The target is a CheW-like domain-containing protein from Bradymonadaceae, possibly a single domain of it.

Target sequence: MELDVIRTRFGPLELAIELHEVSSVLDYGEGQGITLIDPAPRLGLRPLGGGHVGYVEPEFGPPLGIKIGEVHGFEKWTPANILSLPDWIANYLPDVLKGACGSDEKGEIVWLLDLRKLTEQG

Starting minibinder sequence: MKKIERASLKFQDEDGNIVILTLEIFEDKGRYALKIIVIDKDGNETSSAGDDLSKRKVKLYMANLVNKFGVMYGPLVEVKAVNAKIIDEVLANQ

Predicted complex (target, then binder):
């Protein structure tokens, strides 16, 4: 089983977003007239300017834009690359993250963003 | 299980507030446990633990915690460790 992800730099974080969860990727200014969701507060970060927007079309309600940082690539992940975080770890991490994939050469942690958590009614 | 490693990591934000993350690794017959102890800026202590882990999972969980604590609570400014070979490997790859 493979997972296609969009890789972004979101401030100090490396993120991955499941490709099938977005309809398209837009420059920040191209999102005029849609509701924008900024993940930065949910990640413990100050709002970031610029970057790209992931366009999401939910089953119910209007289209949404999610600020996803600066896109720099696309990757395929395998089960060996994916770590699901147990609850006793998740208590110390933002709830909008699914898991992480470590970068072996640079040691950089890649955080898998949970778009469903970001689009849920609170 | 027998404790094999311990390290205390101090994170400090721009206002001088300190959060301490202590990592303890336990091992028995090739299976691992990880205990996490956090002291927040007000001195309140919490802890969590998980067992029946592979060495790979222990390393990945610690790497995730250290990375996120550095983002949330400011840079890592001090490490106090005793015989912390695995923890040192994780820190070196950050």
């Amino acid at each position: 089983m493979e997972l296609d992800v969009i890789r972004t730099r979101f401030g100090p974080l490396e993120l991955a977003i499941e490709l099938h969860e977005v309809s398209s990727v837009l420059d920040y200014g191209e999102g005029q007239g849609i509701t924008l969701i900024d993940p930065a507060p949910r990640l413990g970060l100050r709002p970031l300017g610029g970057g790209h927007v992931g366009y999401v079309e939910p089953e119910f309600g209007p289209p949404l834009g999610i600020k996803i940082g600066e896109v720099h690539g696309f990757e395929k992940w395998t089960p060996a690359n994916i770590l699901s975080l147990p609850d006793w770890i998740a208590n110390y991490l933002p709830d909008v993250l699914k898991g992480a994939c470590g970068s072996d050469e640079k040691g950089e942690i890649v955080w898998l963003l949970d778009l469903r958590k970001l689009t849920e009614q609170g | 299980m027998k404790k094999i490693e311990r390290a205390s990591l101090k994170f400090q934000d721009e206002d001088g507030n300190i959060v301490i993350l202590t990592l303890e690794i336990f091992e028995d017959k090739g299976r691992y446990a990880l205990k996490i102890i956090v002291i927040d800026k007000d001195g309140n202590e919490t802890s969590s633990a998980g067992d029946d882990l592979s060495k790979r999972k222990v390393k990945l969980y610690m790497a995730n915690l250290v990375n996120k604590f550095g983002v949330m609570y400011g840079p890592l400014v001090e490490v106090k460790a005793v015989n912390a070979k695995i923890i040192d490997e994780v820190l070196a790859n950050q």

Every structure and binding outcome here is computed, and none has been measured.

What happens when the starting binder takes T46S in strand 4 and L60K in helix 1?

Prediction: Binding is much stronger. The starting design has no reliable placement, but here S46 hydrogen-bonds to target Y92 and K60 rests against target L83. Neither mutation can be credited alone. This variant becomes the parent, the best design so far, on which further mutations are made.

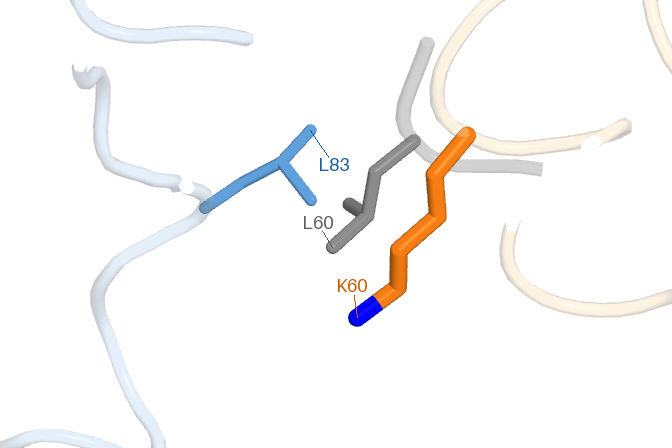
L60K beside target L83, with the old side chain in gray, the new one in orange and target residues in blue. These views use one predicted model apiece and draw its polar contacts as dashes; the discussion ignores those that don't recur across predictions.

How do V38A in strand 3 and N67P in helix 1 affect the parent?

Prediction: The variant scores far below it and has no dependable docking position. V38 lies against target Y92, while N67 contacts target I109 and hydrogen-bonds to target W111. Alanine offers less surface, and proline cannot donate a hydrogen bond and tends to distort helices, so either could be responsible.

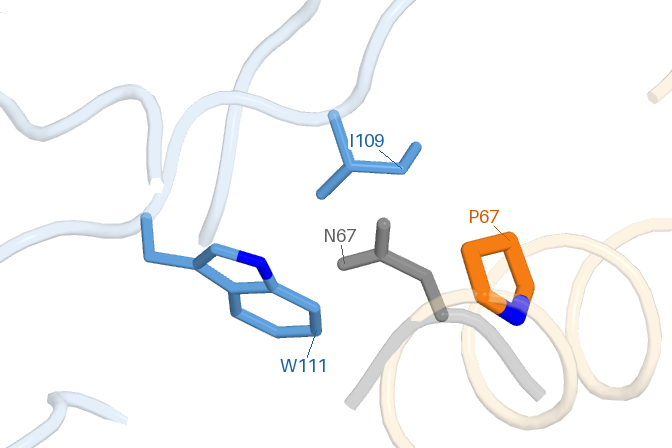
N67P with target I109 and W111.

What does L34W do in strand 3?

Prediction: It is expected to reduce affinity sharply. The parent's L34 sits against target W88, whereas the variant's placement is uncertain. Tryptophan is also hydrophobic, but may be too bulky here.

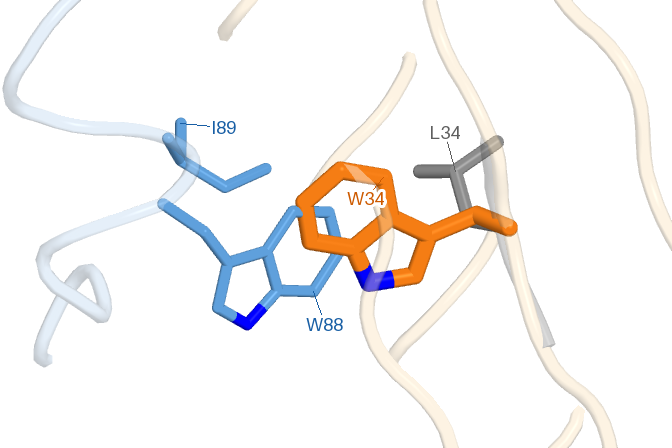
L34W near target W88 and I89, with the variant overlaid on the parent's pose.

How does Y61Q in helix 1 fare?

Prediction: The calculation strongly disfavors it, and no clear binding mode emerges. Y61 nestles among target L83, L85, P86, W88 and I89. A flexible, polar glutamine probably cannot cover this nonpolar patch as an aromatic ring does.

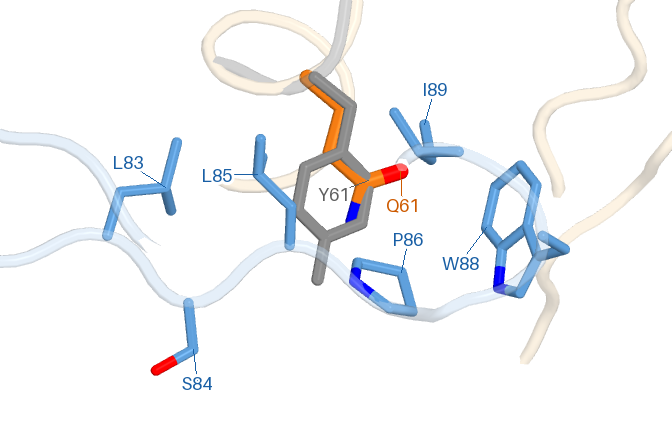
Y61Q, overlaid on the parent's pose, among target L83, S84, L85, P86, W88 and I89.

What follows from G50W in strand 4?

Prediction: Binding is much weaker, with no trustworthy model of the complex. G50 only grazes target W88. Such light contact need not mean spare room: lacking a side chain may be what lets the strand approach so closely.

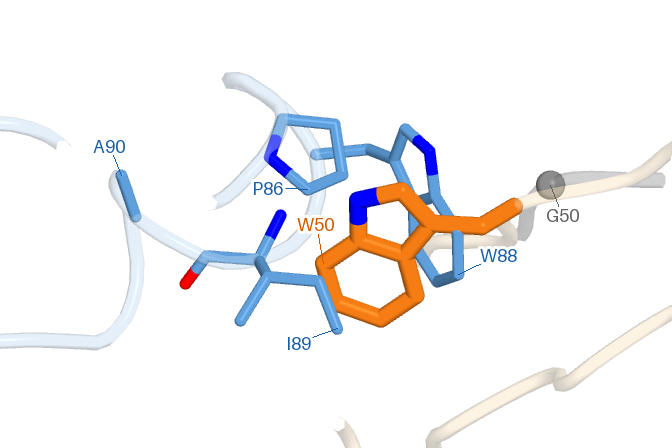
G50W, overlaid on the parent's pose, near target P86, W88, I89 and A90.

What is the effect of N64S and K68R, both in helix 1?

Prediction: The pair scores below the parent. N64 contacts target L85 and I109, while S64 meets target W111 instead. R68 keeps the lysine's contacts with target L93, L97 and W111, adds L13 and P94, and hydrogen-bonds to the target's L43 backbone. Binder V71 loses touch with W111. Holding a charge among nonpolar residues may offset arginine's wider reach, though the serine could also be at fault.

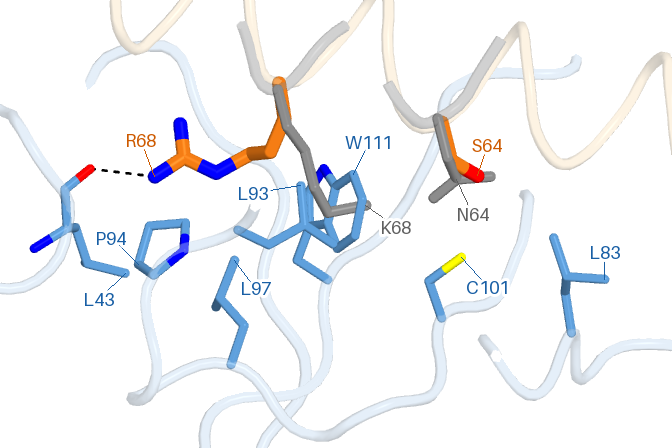
K68R and N64S with target L43, L83, L93, P94, L97, C101 and W111.

How does the parent respond to G50A with N67S?

Prediction: The calculation heavily disfavors this pair and cannot place it with confidence. Alanine adds a methyl group beside target W88, and serine may be too short to reproduce N67's contact with target I109 and hydrogen bond to target W111. Their effects cannot be separated.

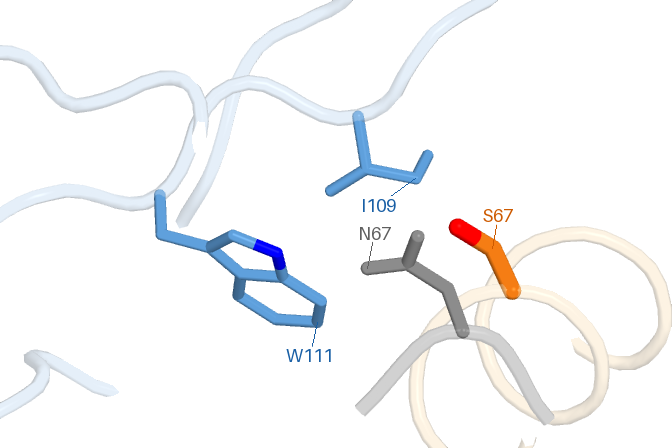
N67S beside target I109 and W111.

What comes of V71T in helix 1?

Prediction: Binding is greatly diminished, and the docking becomes unreliable. V71 fits against target L13, L45 and W111. Threonine has nearly the same shape but swaps a methyl for a hydroxyl, which suggests that this spot needs a nonpolar group.

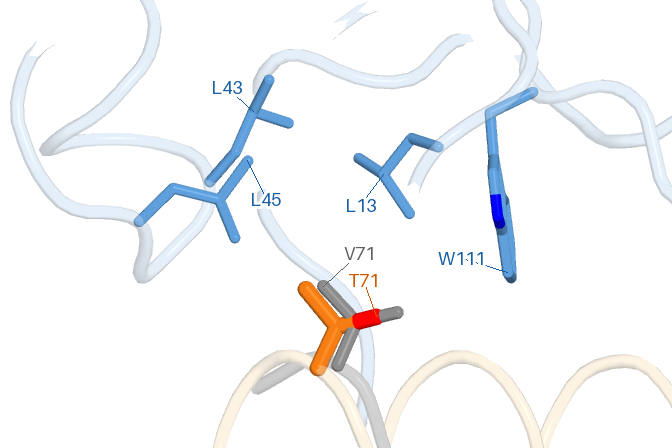
V71T among target L13, L43, L45 and W111.

How does L34Y compare with the parent?

Prediction: It scores far lower. The leucine's contact with target W88 gives way to an unresolved binding mode. As with tryptophan, a rigid ring may fit poorly where a branched aliphatic chain sits.

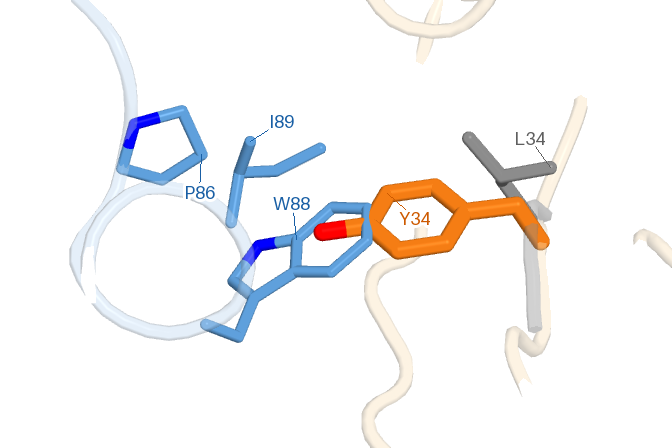
L34Y, overlaid on the parent's pose, near target P86, W88 and I89.

What does L53F do in the loop before helix 1?

Prediction: A large drop in affinity is expected, and no convincing complex forms in the model. L53 also leans on target W88. Phenylalanine preserves the hydrophobic character, so size or shape is the likelier problem.

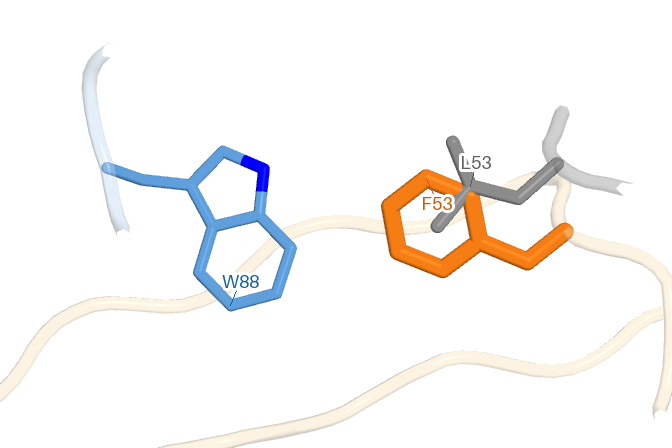
L53F next to target W88.

What happens with S47I and G50V together in strand 4?

Prediction: Binding is far weaker, and the variant's position is in doubt. S47 hydrogen-bonds to target Y92 through its backbone, which isoleucine could do in principle. Valine may crowd target W88, in keeping with the other replacements of G50, but this pair does not isolate it.

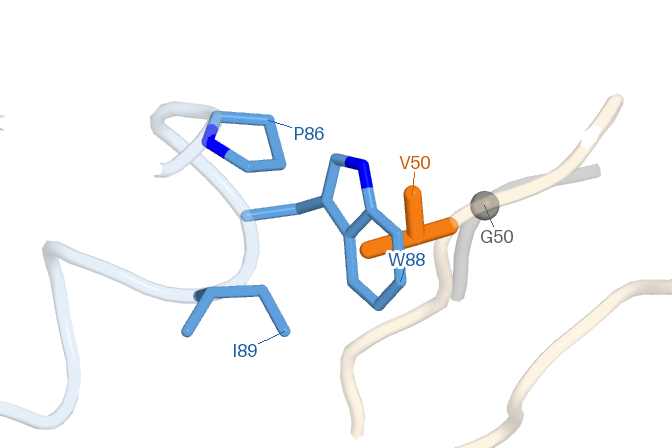
G50V, overlaid on the parent's pose, near target P86, W88 and I89.

What is the effect of K68M in helix 1?

Prediction: It is expected to enhance affinity, and the variant becomes the parent. M68 retains the contacts with target L93, L97 and W111 and extends to L13 and P94. Arginine reaches these too, but methionine does so without a charge, which probably suits the nonpolar pocket.

Nearby contacts shift as well. Binder S46 now lies against target Y92 while binder S48 leaves it, and binder K60 meets target D104. Binder N64 trades target I109 for W111, which binder V71 no longer touches.

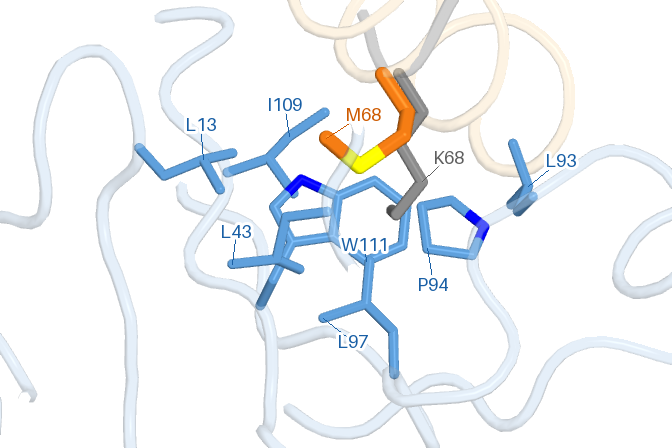
K68M among target L13, L43, L93, P94, L97, I109 and W111.

How does L34K fare on this parent?

Prediction: It is strongly disfavored and cannot be docked reliably. Lysine brings a charge to the leucine's place against target W88. Together with the aromatic replacements, this suggests that both compact shape and nonpolar character matter here.

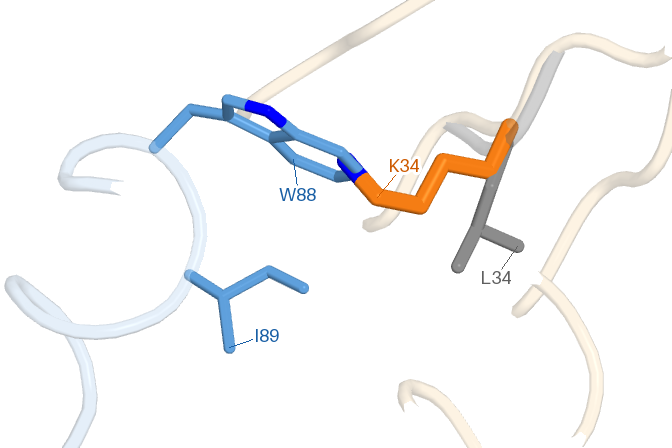
L34K, overlaid on the parent's pose, near target W88 and I89.

What does N64A do in helix 1?

Prediction: It boosts binding, and this variant is carried forward as the parent. Both asparagine and alanine contact target W111, but alanine favors helices and puts no polar group against the ring, which may explain the gain. Serine, tried only alongside K68R, is small but polar.

Binder Y61 gains a hydrogen bond to the target's S84 backbone, and binder V71 reaches target P12. Meanwhile, binder K60 loses its packing against target D104, and binder F69 and M72 lose contact with target L93.

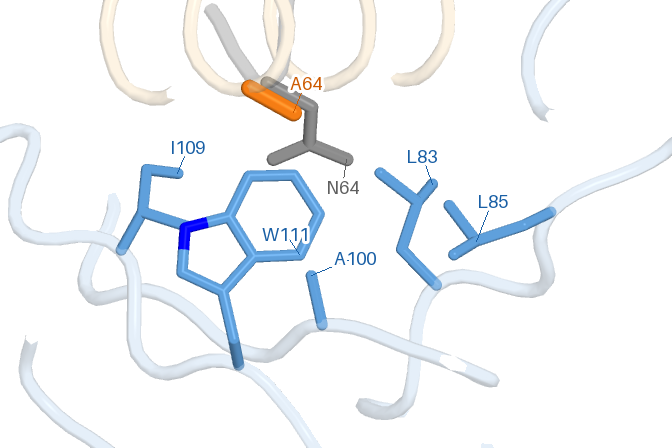
N64A with target L83, L85, A100, I109 and W111.

How does E14D, in a binder loop, compare?

Prediction: Binding is essentially unchanged, so the parent stays. E14 forms a salt bridge with target R46, while the shorter aspartate makes no lasting contact with the target. The bridge appears to contribute little.

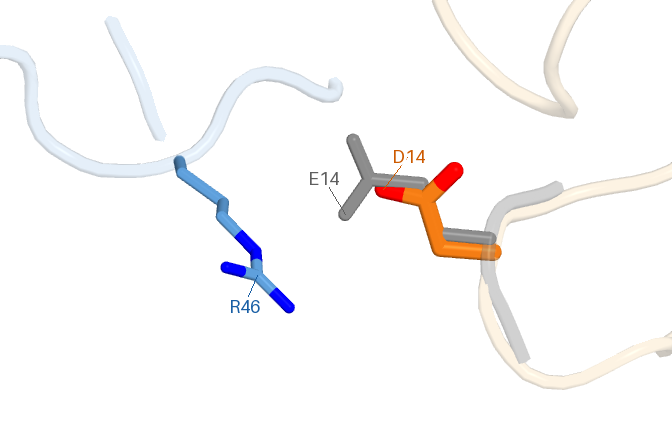
E14D and target R46.

What follows from V38I in strand 3 and A49I in strand 4?

Prediction: The variant scores about level with the parent, which is retained. I38 lies against target Y92 as valine does, and I49, like alanine, only brushes target W88. Binder S48 gains contact with Y92, but binder I36 loses its own. The hydrogen bond from binder S46 to Y92 and the bridge from binder E14 to target R46 also disappear. The added bulk seems tolerated without net benefit.

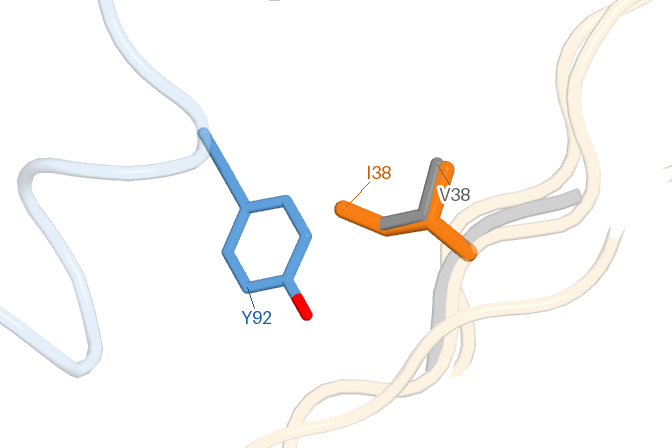
V38I beside target Y92.

What is the effect of K60E in helix 1?

Prediction: Affinity is expected to stay about the same, and the parent is kept. K60 contacts target L83, hydrogen-bonds to the target's G102 backbone and forms a salt bridge with target D104. E60 keeps only the L83 contact, which binder K57 loses. A positive charge therefore seems unnecessary at this position.

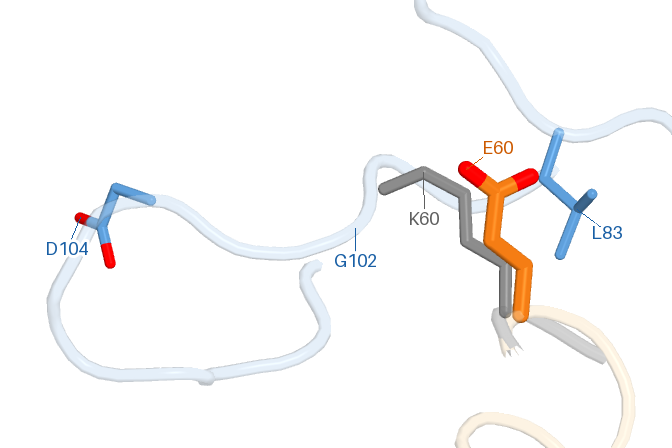
K60E with target L83, G102 and D104.

The best design overall carries T46S, L60K, N64A and K68M. It scores far above the start and has a confidently predicted interface.

Final sequence: MKKIERASLKFQDEDGNIVILTLEIFEDKGRYALKIIVIDKDGNESSSAGDDLSKRKVKKYMAALVNMFGVMYGPLVEVKAVNAKIIDEVLANQ

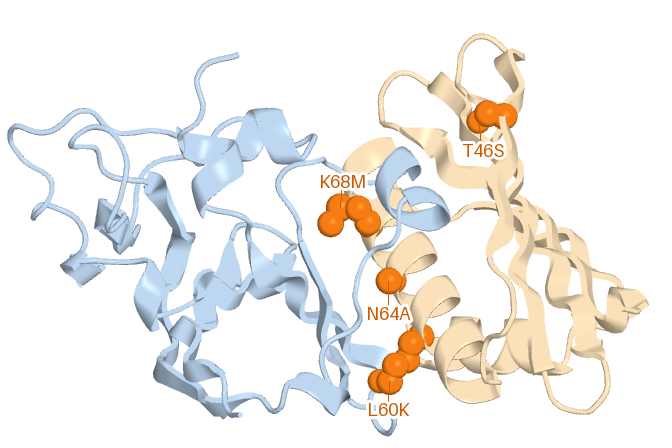
The final complex, with the target in pale blue, the binder in pale orange and side chains that differ from the start as orange spheres.

The predictions favor a binder that fits closely over the target's nonpolar surface. Helix 1 needs an aromatic such as Y61 against target L83, P86, W88 and I89, a small A64 against target W111, an uncharged M68 in the pocket lined by target L93, P94 and L97, and a nonpolar V71 against target L13 and L45. N67, hydrogen-bonded to W111, is worth keeping, although it is only ever changed in pairs.

Around target W88, the calculations favor leucine at binder positions 34 and 53 and glycine at 50. Beside target Y92, valine or isoleucine serves at binder position 38, with S46 and the S47 backbone supplying hydrogen bonds. The salt bridges from binder E14 and K60 appear dispensable. The changes to avoid are added bulk at 34, 50 or 53, charge at 34 or 68, and polar replacements at 61 or 71.